Scientist: The site on this DUF371 domain-containing protein, from a Halobacteriales archaeon, spans a greasy helix and strands where aromatic rings lie among charges. How does a 78-residue minibinder cover both?

The target is: MKYSNELGYLSYGFNSFERKIPLTYSLYAKLLLSFIVQYIENLVAYGDPNVTANHSSTLEITTDSYLTPSGDCIVGISSNRSPSIFSNDFIAACQTKNAKITAKLSVGSHEQYIFGRGHPDLTFKSTNSAVIRTSSYVDDRTIMINSDTAAKNLNRNIISLLQNGNKISVRLTVL

The starting binder is: QELSEEEIGNLNPEQLEVYVRRLMRAFRRRMRRRREEDENFTDEDEARAKAEMIRRLLRIFAIHARGQLELARRRRRQ

Folding the sequences together gives this model.
């Protein structure tokens, strides 16, 4: 606030004093804001003895509390959040052409990063599932396309921990 | 390309934006490389690096603002 008064030439006293904000000040604020603002969403889910993580093109986190062996893309169940409750700012950033999306998976002391893209057609309407896809297919569950990682590509040490029911934390960042 | 303080101070708005965005892209590439290559690189390390980059950007803006004031002074004298 004091800093803003000294640099912004605030005009709470005089109109002519405020008529022109220095172009350079406006540019500094724009550039700094574009670096500081980082869109992040976090969710937490749990593994299950039936986690196989053998699916070759997708990786899924679900709010469902159950998992059968046929759900070979699912690596986390009982998620506390779904795409439908992500912030509007995060969703809008993911809907930008060429958006870069990173998912950081954490299980115990192990971490794995997944890199992919957003797309204008992403809806984030699913109340149930979040799906990362290596393809460019988009549906209501899709949170990332053109991923470099599907369930089968996850570190098997992570999968072993998930098979023991350990917590998985997912941090999504979009740029 | 690293610019001197005098060079920074003389940038016009478009040149400053290009320069700063180049630094930001290099920072993002460096962070991605650290995450991919260094198992010991933590979230706290990344947050610290981001804070350092913010401080660097603020210093660049201060240098630029001073240079622009100096240019304005010289124009008035001429």
């Amino acid at each position: 606030m004091k800093y803003s008064n000294e640099l912004g030439y605030l005009s709470y006293g005089f109109n002519s004093f405020e008529r022109k904000i220095p172009l350079t000040y406006s540019l500094y604020a724009k550039l700094l804001l574009s670096f500081i603002v980082q869109y992040i969403e976090n969710l937490v889910a749990y593994g299950d003895p039936n986690v196989t993580a053998n699916h070759s093109s997708t990786l899924e986190i679900t709010t469902d509390s159950y998992l059968t062996p046929s759900g070979d893309c699912i690596v986390g169940i009982s998620s506390n959040r779904s795409p439908s409750i992500f912030s509007n700012d995060f969703i809008a950033a993911c809907q930008t052409k060429n958006a870069k999306i990173t998912a950081k998976l954490s299980v115990g002391s192990h971490e794995q990063y997944i890199f992919g893209r957003g797309h204008p057609d992403l809806t984030f309407k699913s109340t149930n599932s979040a799906v990362i896809r290596t393809s460019s297919y988009v549906d209501d569950r899709t949170i990332m396309i053109n991923s470099d990682t599907a369930a089968k590509n996850l570190n098997r040490n992570i999968i072993s921990l998930l098979q023991n029911g350990n917590k998985i934390s997912v941090r999504l960042t979009v740029l | 390309q690293e610019l001197s303080e005098e060079e920074i101070g003389n940038l016009n708005p478009e040149q400053l934006e290009v320069y700063v965005r180049r630094l930001m892209r290099a920072f993002r590439r460096r962070m991605r490389r650290r995450r991919e290559e260094d198992e010991n690189f933590t979230d706290e390390d990344e947050a610290r690096a981001k804070a350092e980059m913010i401080r660097r950007l603020l210093r660049i803006f201060a240098i630029h603002a001073r240079g622009q004031l100096e240019l304005a002074r010289r124009r008035r004298r001429q």

Colleague: Every structure and binding effect here is computed, not measured. I use "position" for the binder and a letter with a number, such as F115, for the target. Each variant is compared with the parent sequence, the best design so far.

Scientist: In helix 2, take R to F at position 32 and R to M at position 35. The arginines touch F115 and Y113, respectively. Is predicted binding gained or reduced?

Colleague: Gained, and both swaps enter the parent sequence. The phenylalanine lies against K100, T102, F115 and L175, while methionine spans Y113 and F115. Nonpolar side chains probably cover this aromatic patch better, though this variant cannot divide the credit.

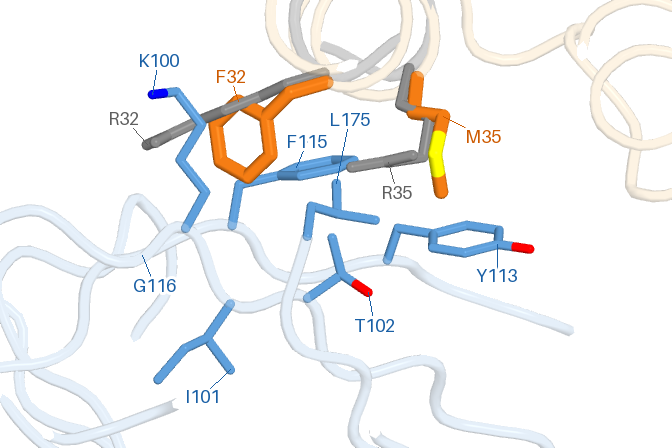
R to F at position 32 and R to M at position 35 near Y113 and F115, with old side chains gray (overlaid on the new pose), new ones orange and target residues blue. Only one of the repeated predictions is pictured each time, with dashes for its possible hydrogen bonds; the text goes by what most predictions agree on, which may be fewer bonds.

Scientist: The glutamate at position 36, also in helix 2, rests on F115. Tell me plainly whether E to R helps or harms modelled binding.

Colleague: It helps greatly, and is carried forward. Arginine also rests on F115, so contacts alone don't explain the gain. A positive charge may suit the nearby D148 better than a negative one.

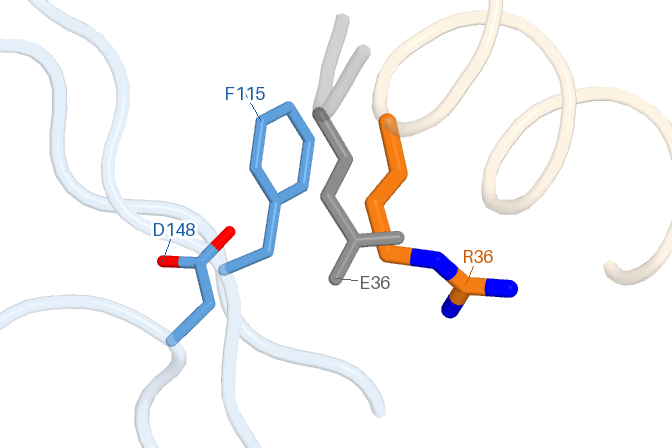
E to R at position 36, beside F115 and D148.

Scientist: Is R to V at position 36, replacing that arginine on F115, tolerated without loss of predicted affinity?

Colleague: No, much is lost. Valine still touches F115, which suggests that arginine's charge or reach matters beyond simply meeting the ring.

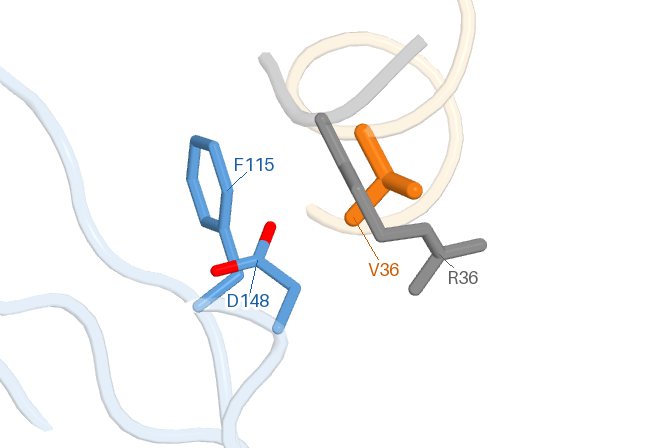
R to V at position 36, beside F115 and D148.

Scientist: Early in helix 2, a proline just grazes L27. How's computed binding affected by P to L at position 13?

Colleague: It isn't, really, so proline stays. Leucine reaches L23, T24 and L27, while position 17 shifts from L31 to L27. Extra contact at this edge apparently adds little.

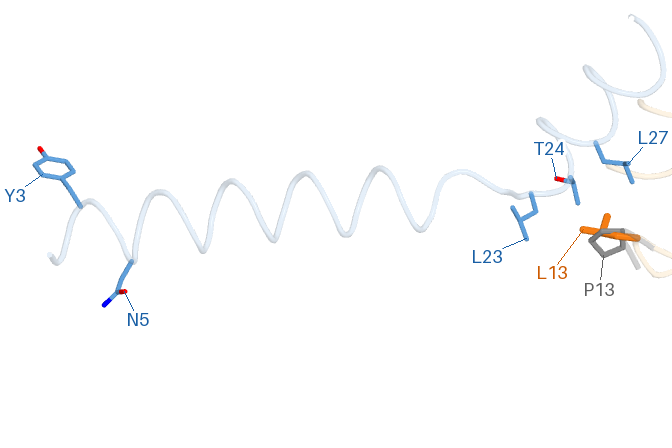
P to L at position 13, near L23, T24 and L27.

Scientist: The methionine at position 24 in helix 2 leans on the target's F35. Should the M to Q variant be considered a predicted downgrade?

Colleague: No, essentially a lateral move, and the parent sequence stands. Glutamine keeps that contact and hydrogen-bonds to the L31 backbone, perhaps just repaying the cost of taking an amide out of water.

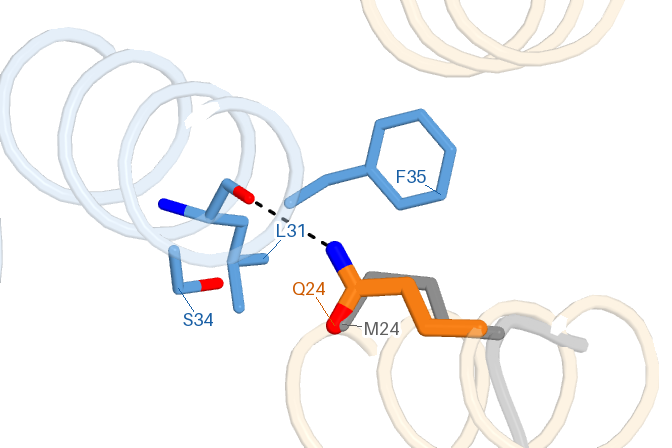
M to Q at position 24, with target residues L31, S34 and F35.

Scientist: The ring at position 32 touches K100, T102, F115 and L175. Is modelled binding gained or reduced with F to D there?

Colleague: Reduced. Aspartate forms a salt bridge with K100 and still meets F115, but gives up T102 and L175. The charge pair seems a poor substitute for broad nonpolar coverage.

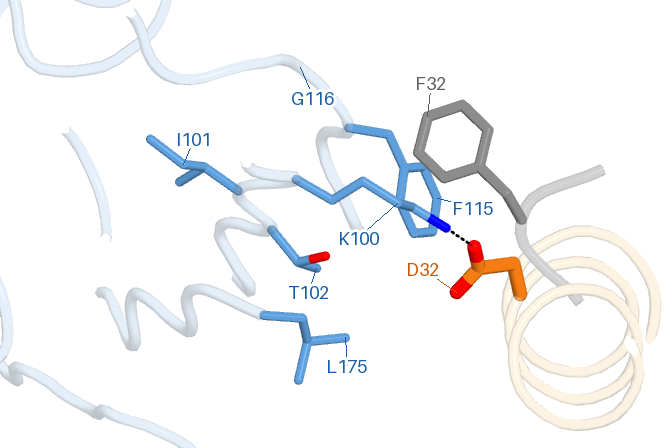
F to D at position 32, among K100, T102, F115 and L175.

Scientist: Combine M to Q at position 24 with E to Y at position 46, in helix 3. The methionine touches the target's F35, and the glutamate has no lasting partner. Plainly, does the pair help or harm predicted binding?

Colleague: It helps, and both join the parent sequence. Glutamine again bonds to the L31 backbone, while tyrosine only brushes Q38 and L175. Elsewhere, position 29 meets K100, position 43 gains a salt bridge with R171, and position 50 bonds to the F35 backbone. Since glutamine alone changes little, I suspect the tyrosine or the combination, possibly acting through those shifts.

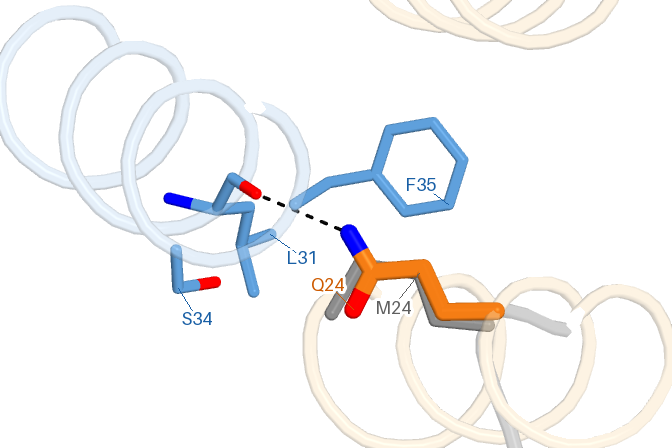
M to Q at position 24, near target residues L31, S34 and F35.

Scientist: The methionine at position 35 now touches Y113, F115 and L175. Is M to I tolerated there without loss of computed affinity?

Colleague: No, affinity is predicted to fall. Isoleucine keeps both aromatic partners but misses L175, probably because its shorter, branched chain lacks methionine's flexible reach.

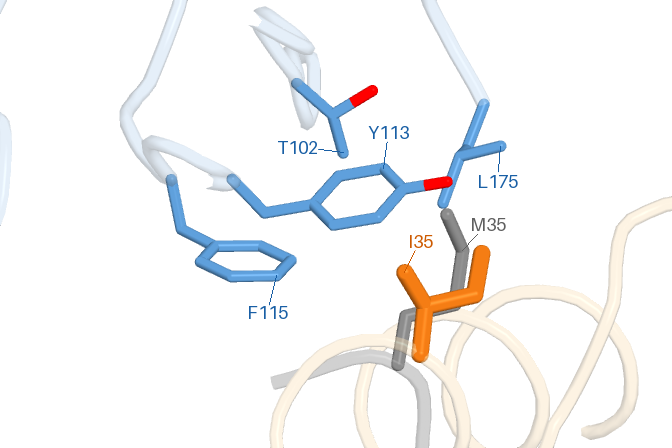
M to I at position 35, beside Y113, F115 and L175.

Scientist: In helix 3, take F to Y at position 61 and H to L at position 64. The phenylalanine sits against Y28 and L31, its backbone bonding to Y28, and the histidine both touches and hydrogen-bonds to Y28. How's modelled binding affected?

Colleague: Very negatively. Tyrosine stays on Y28 but leaves L31 and bonds to Y25, while leucine touches Y28 without a hydrogen bond. Position 17 also loses its salt bridge with K30. Either swap could be disturbing the fit around Y28.

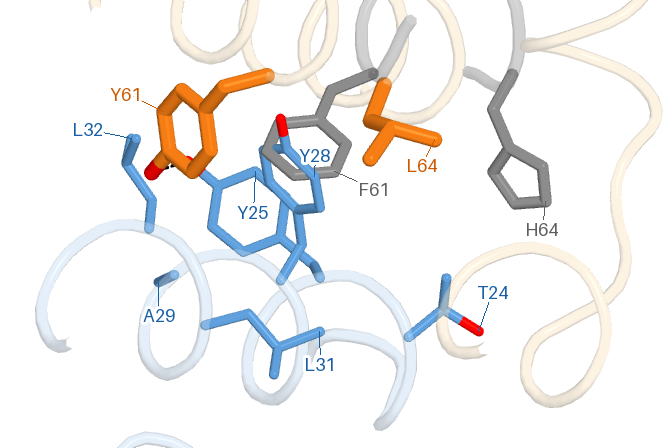
F to Y at position 61 and H to L at position 64, near Y25, Y28 and L31.

Scientist: Consider Q to L at position 24 with F to I at position 27. Both old residues meet the target's F35 from helix 2, and glutamine bonds to the L31 backbone. Should this variant count as a predicted downgrade?

Colleague: Yes, a large one. Both replacements still touch F35, but the L31 bond disappears, as does the backbone bond from position 61 to Y28. Lost hydrogen bonds or lost ring-to-ring packing may be responsible; the swaps aren't separated.

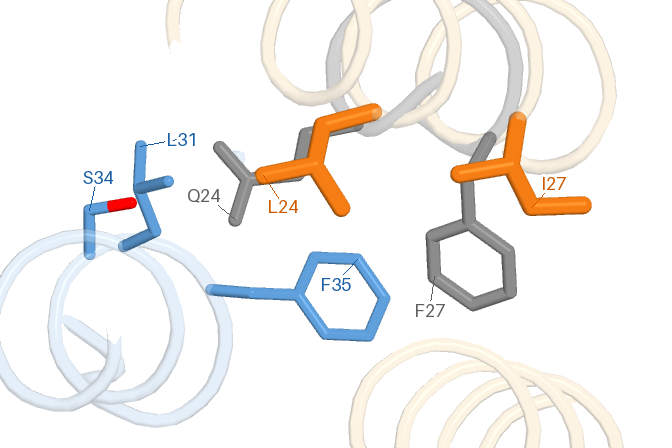
Q to L at position 24 and F to I at position 27, by target residues L31 and F35.

Scientist: The arginine at position 21 in helix 2 lies on L31, close to the similarly charged K30. Is computed binding gained or reduced with R to F?

Colleague: Sharply reduced, despite removing that possible repulsion. Phenylalanine keeps L31, but position 43 loses its bridge to R171 and position 61 its backbone bond to Y28. Local contacts don't explain this; the whole binder may sit differently.

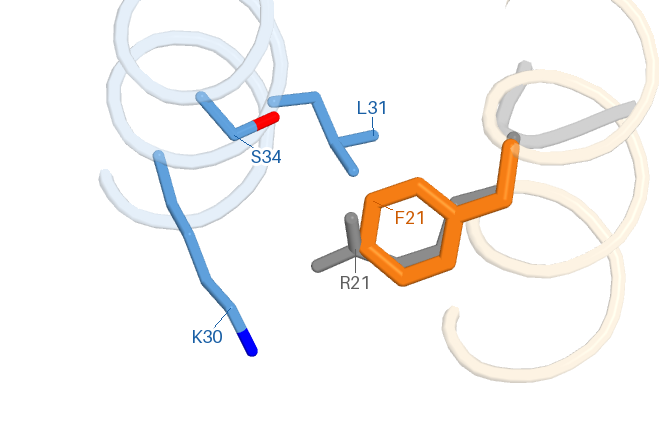
R to F at position 21, beside K30, L31 and S34.

Scientist: Return to the methionine on Y113, F115 and L175. Tell me plainly whether M to R at position 35 helps or harms predicted binding.

Colleague: It harms it badly. The restored arginine hydrogen-bonds to Y113 and touches both rings, but misses L175, and position 32 loses T102. Methionine thus matters individually in this parent sequence, likely by completing the nonpolar patch.

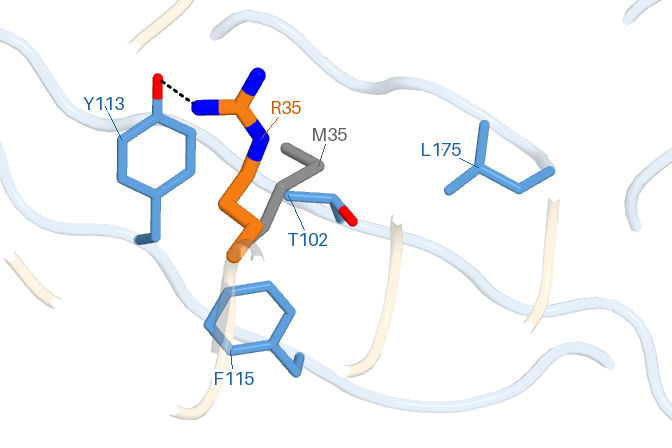
M to R at position 35, with T102, Y113, F115 and L175.

Scientist: Pair R to Q at position 28, in helix 2, with F to Y at position 61. The arginine touches L175, and the phenylalanine Y28 and L31. Is that tolerated without loss of modelled affinity?

Colleague: No, the loss is large. Glutamine keeps L175, while tyrosine touches Y28 but loses the backbone bond and L31. Both variants carrying this tyrosine fare poorly, which casts suspicion on its added hydroxyl, although neither isolates it.

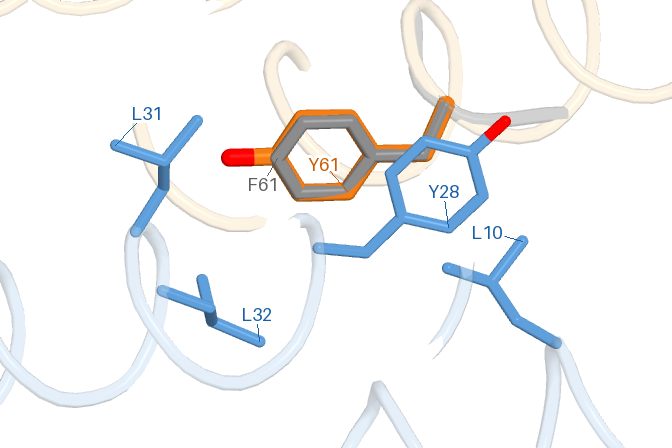
F to Y at position 61 near Y28, L31 and L32, with the old binder overlaid on the new pose.

Scientist: The arginine at position 36 rests on F115. In helix 3, the aspartate at position 43 forms salt bridges with K104 and R171 and hydrogen-bonds to Y113. How's predicted binding affected by R to A at position 36 plus D to N at position 43?

Colleague: Negatively, by a wide margin. Alanine still meets F115, but neutral asparagine loses both bridges and only skims Y113. That plausibly costs a lot, yet replacing the arginine alone with valine is also costly, so the blame remains unassigned.

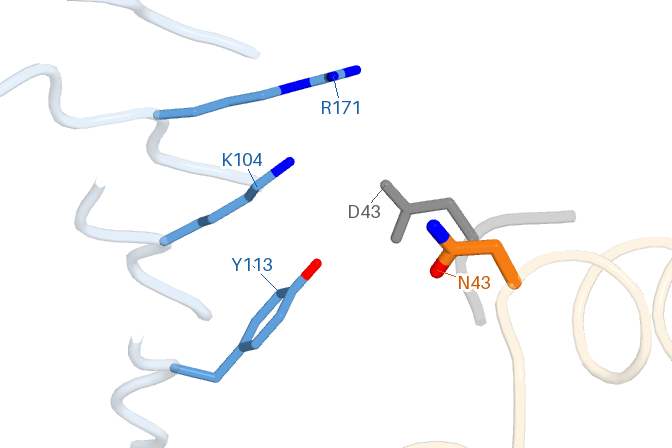
D to N at position 43, facing K104, Y113 and R171.

Scientist: Take F to R at position 32, replacing the ring on K100, T102, F115 and L175. Should we consider it a computed downgrade from the parent sequence?

Colleague: Yes, a steep one. Arginine keeps F115, loses T102 and L175, and brings positive charge near K100. A new salt bridge from position 36 to D148 doesn't rescue it. With either charge faring worse, this spot appears to favor a broad nonpolar face.

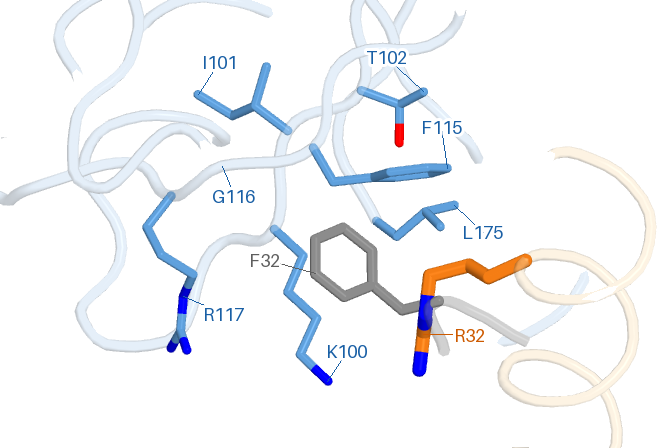
F to R at position 32, among K100, T102, F115 and L175.

Scientist: Try M to F at position 35 with H to R at position 64. The methionine covers Y113, F115 and L175, and the histidine bonds to Y28. Is predicted binding gained or reduced?

Colleague: Greatly reduced, though both replacements keep those partners. Position 29 loses K100, position 50 its bond to the I36 backbone, and position 61 its bond to Y28. Added bulk at either site might displace the helices.

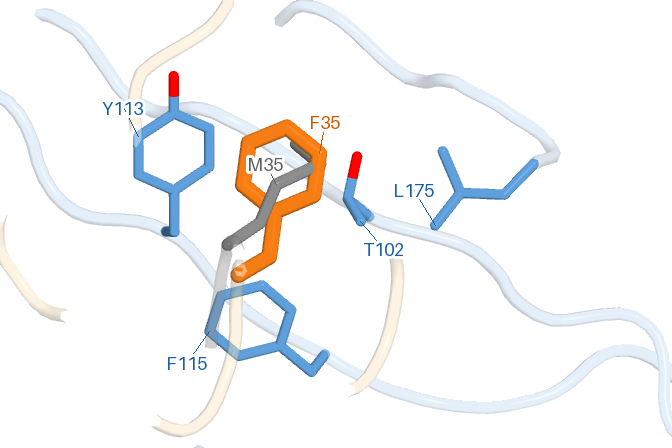
M to F at position 35, beside Y113, F115 and L175.

Scientist: Which design is best overall?

Colleague: The variant with Q at position 24, F at 32, M at 35, R at 36 and Y at 46. It is predicted to bind far better than the start, with a confidently modelled interface.

Its sequence is: QELSEEEIGNLNPEQLEVYVRRLQRAFRRRMFRRMREDENFTDEDYARAKAEMIRRLLRIFAIHARGQLELARRRRRQ

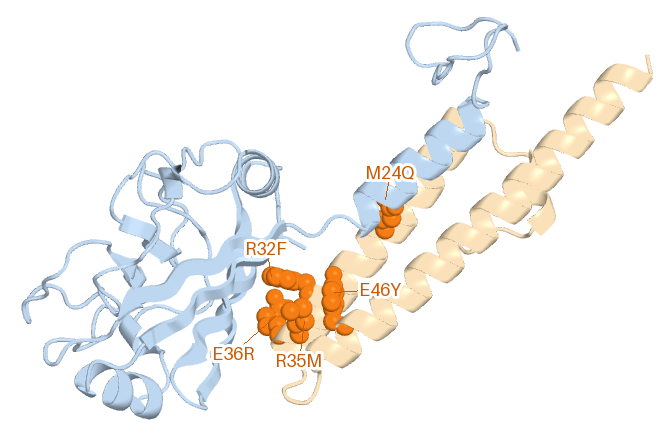
The final complex, with the target pale blue, the binder pale orange and side chains that differ from the start as orange spheres.

Scientist: So what does this target want from a binder?

Colleague: Over the strands, the predictions favor an aromatic ring at position 32, flexible nonpolar methionine at 35 and arginine at 36, each supported by single swaps. Aspartate at position 43 appears to suit K104 and R171.

Along the target's helix, they favor keeping arginine at position 21. Paired swaps give less certain support to phenylalanines at positions 27 and 61, histidine at 64, and glutamine at 24 together with tyrosine at 46.

They disfavor either charge at position 32, isoleucine or arginine at 35, and a small or acidic residue at 36. A new salt bridge or hydrogen bond on the strands is not expected to repay lost nonpolar coverage.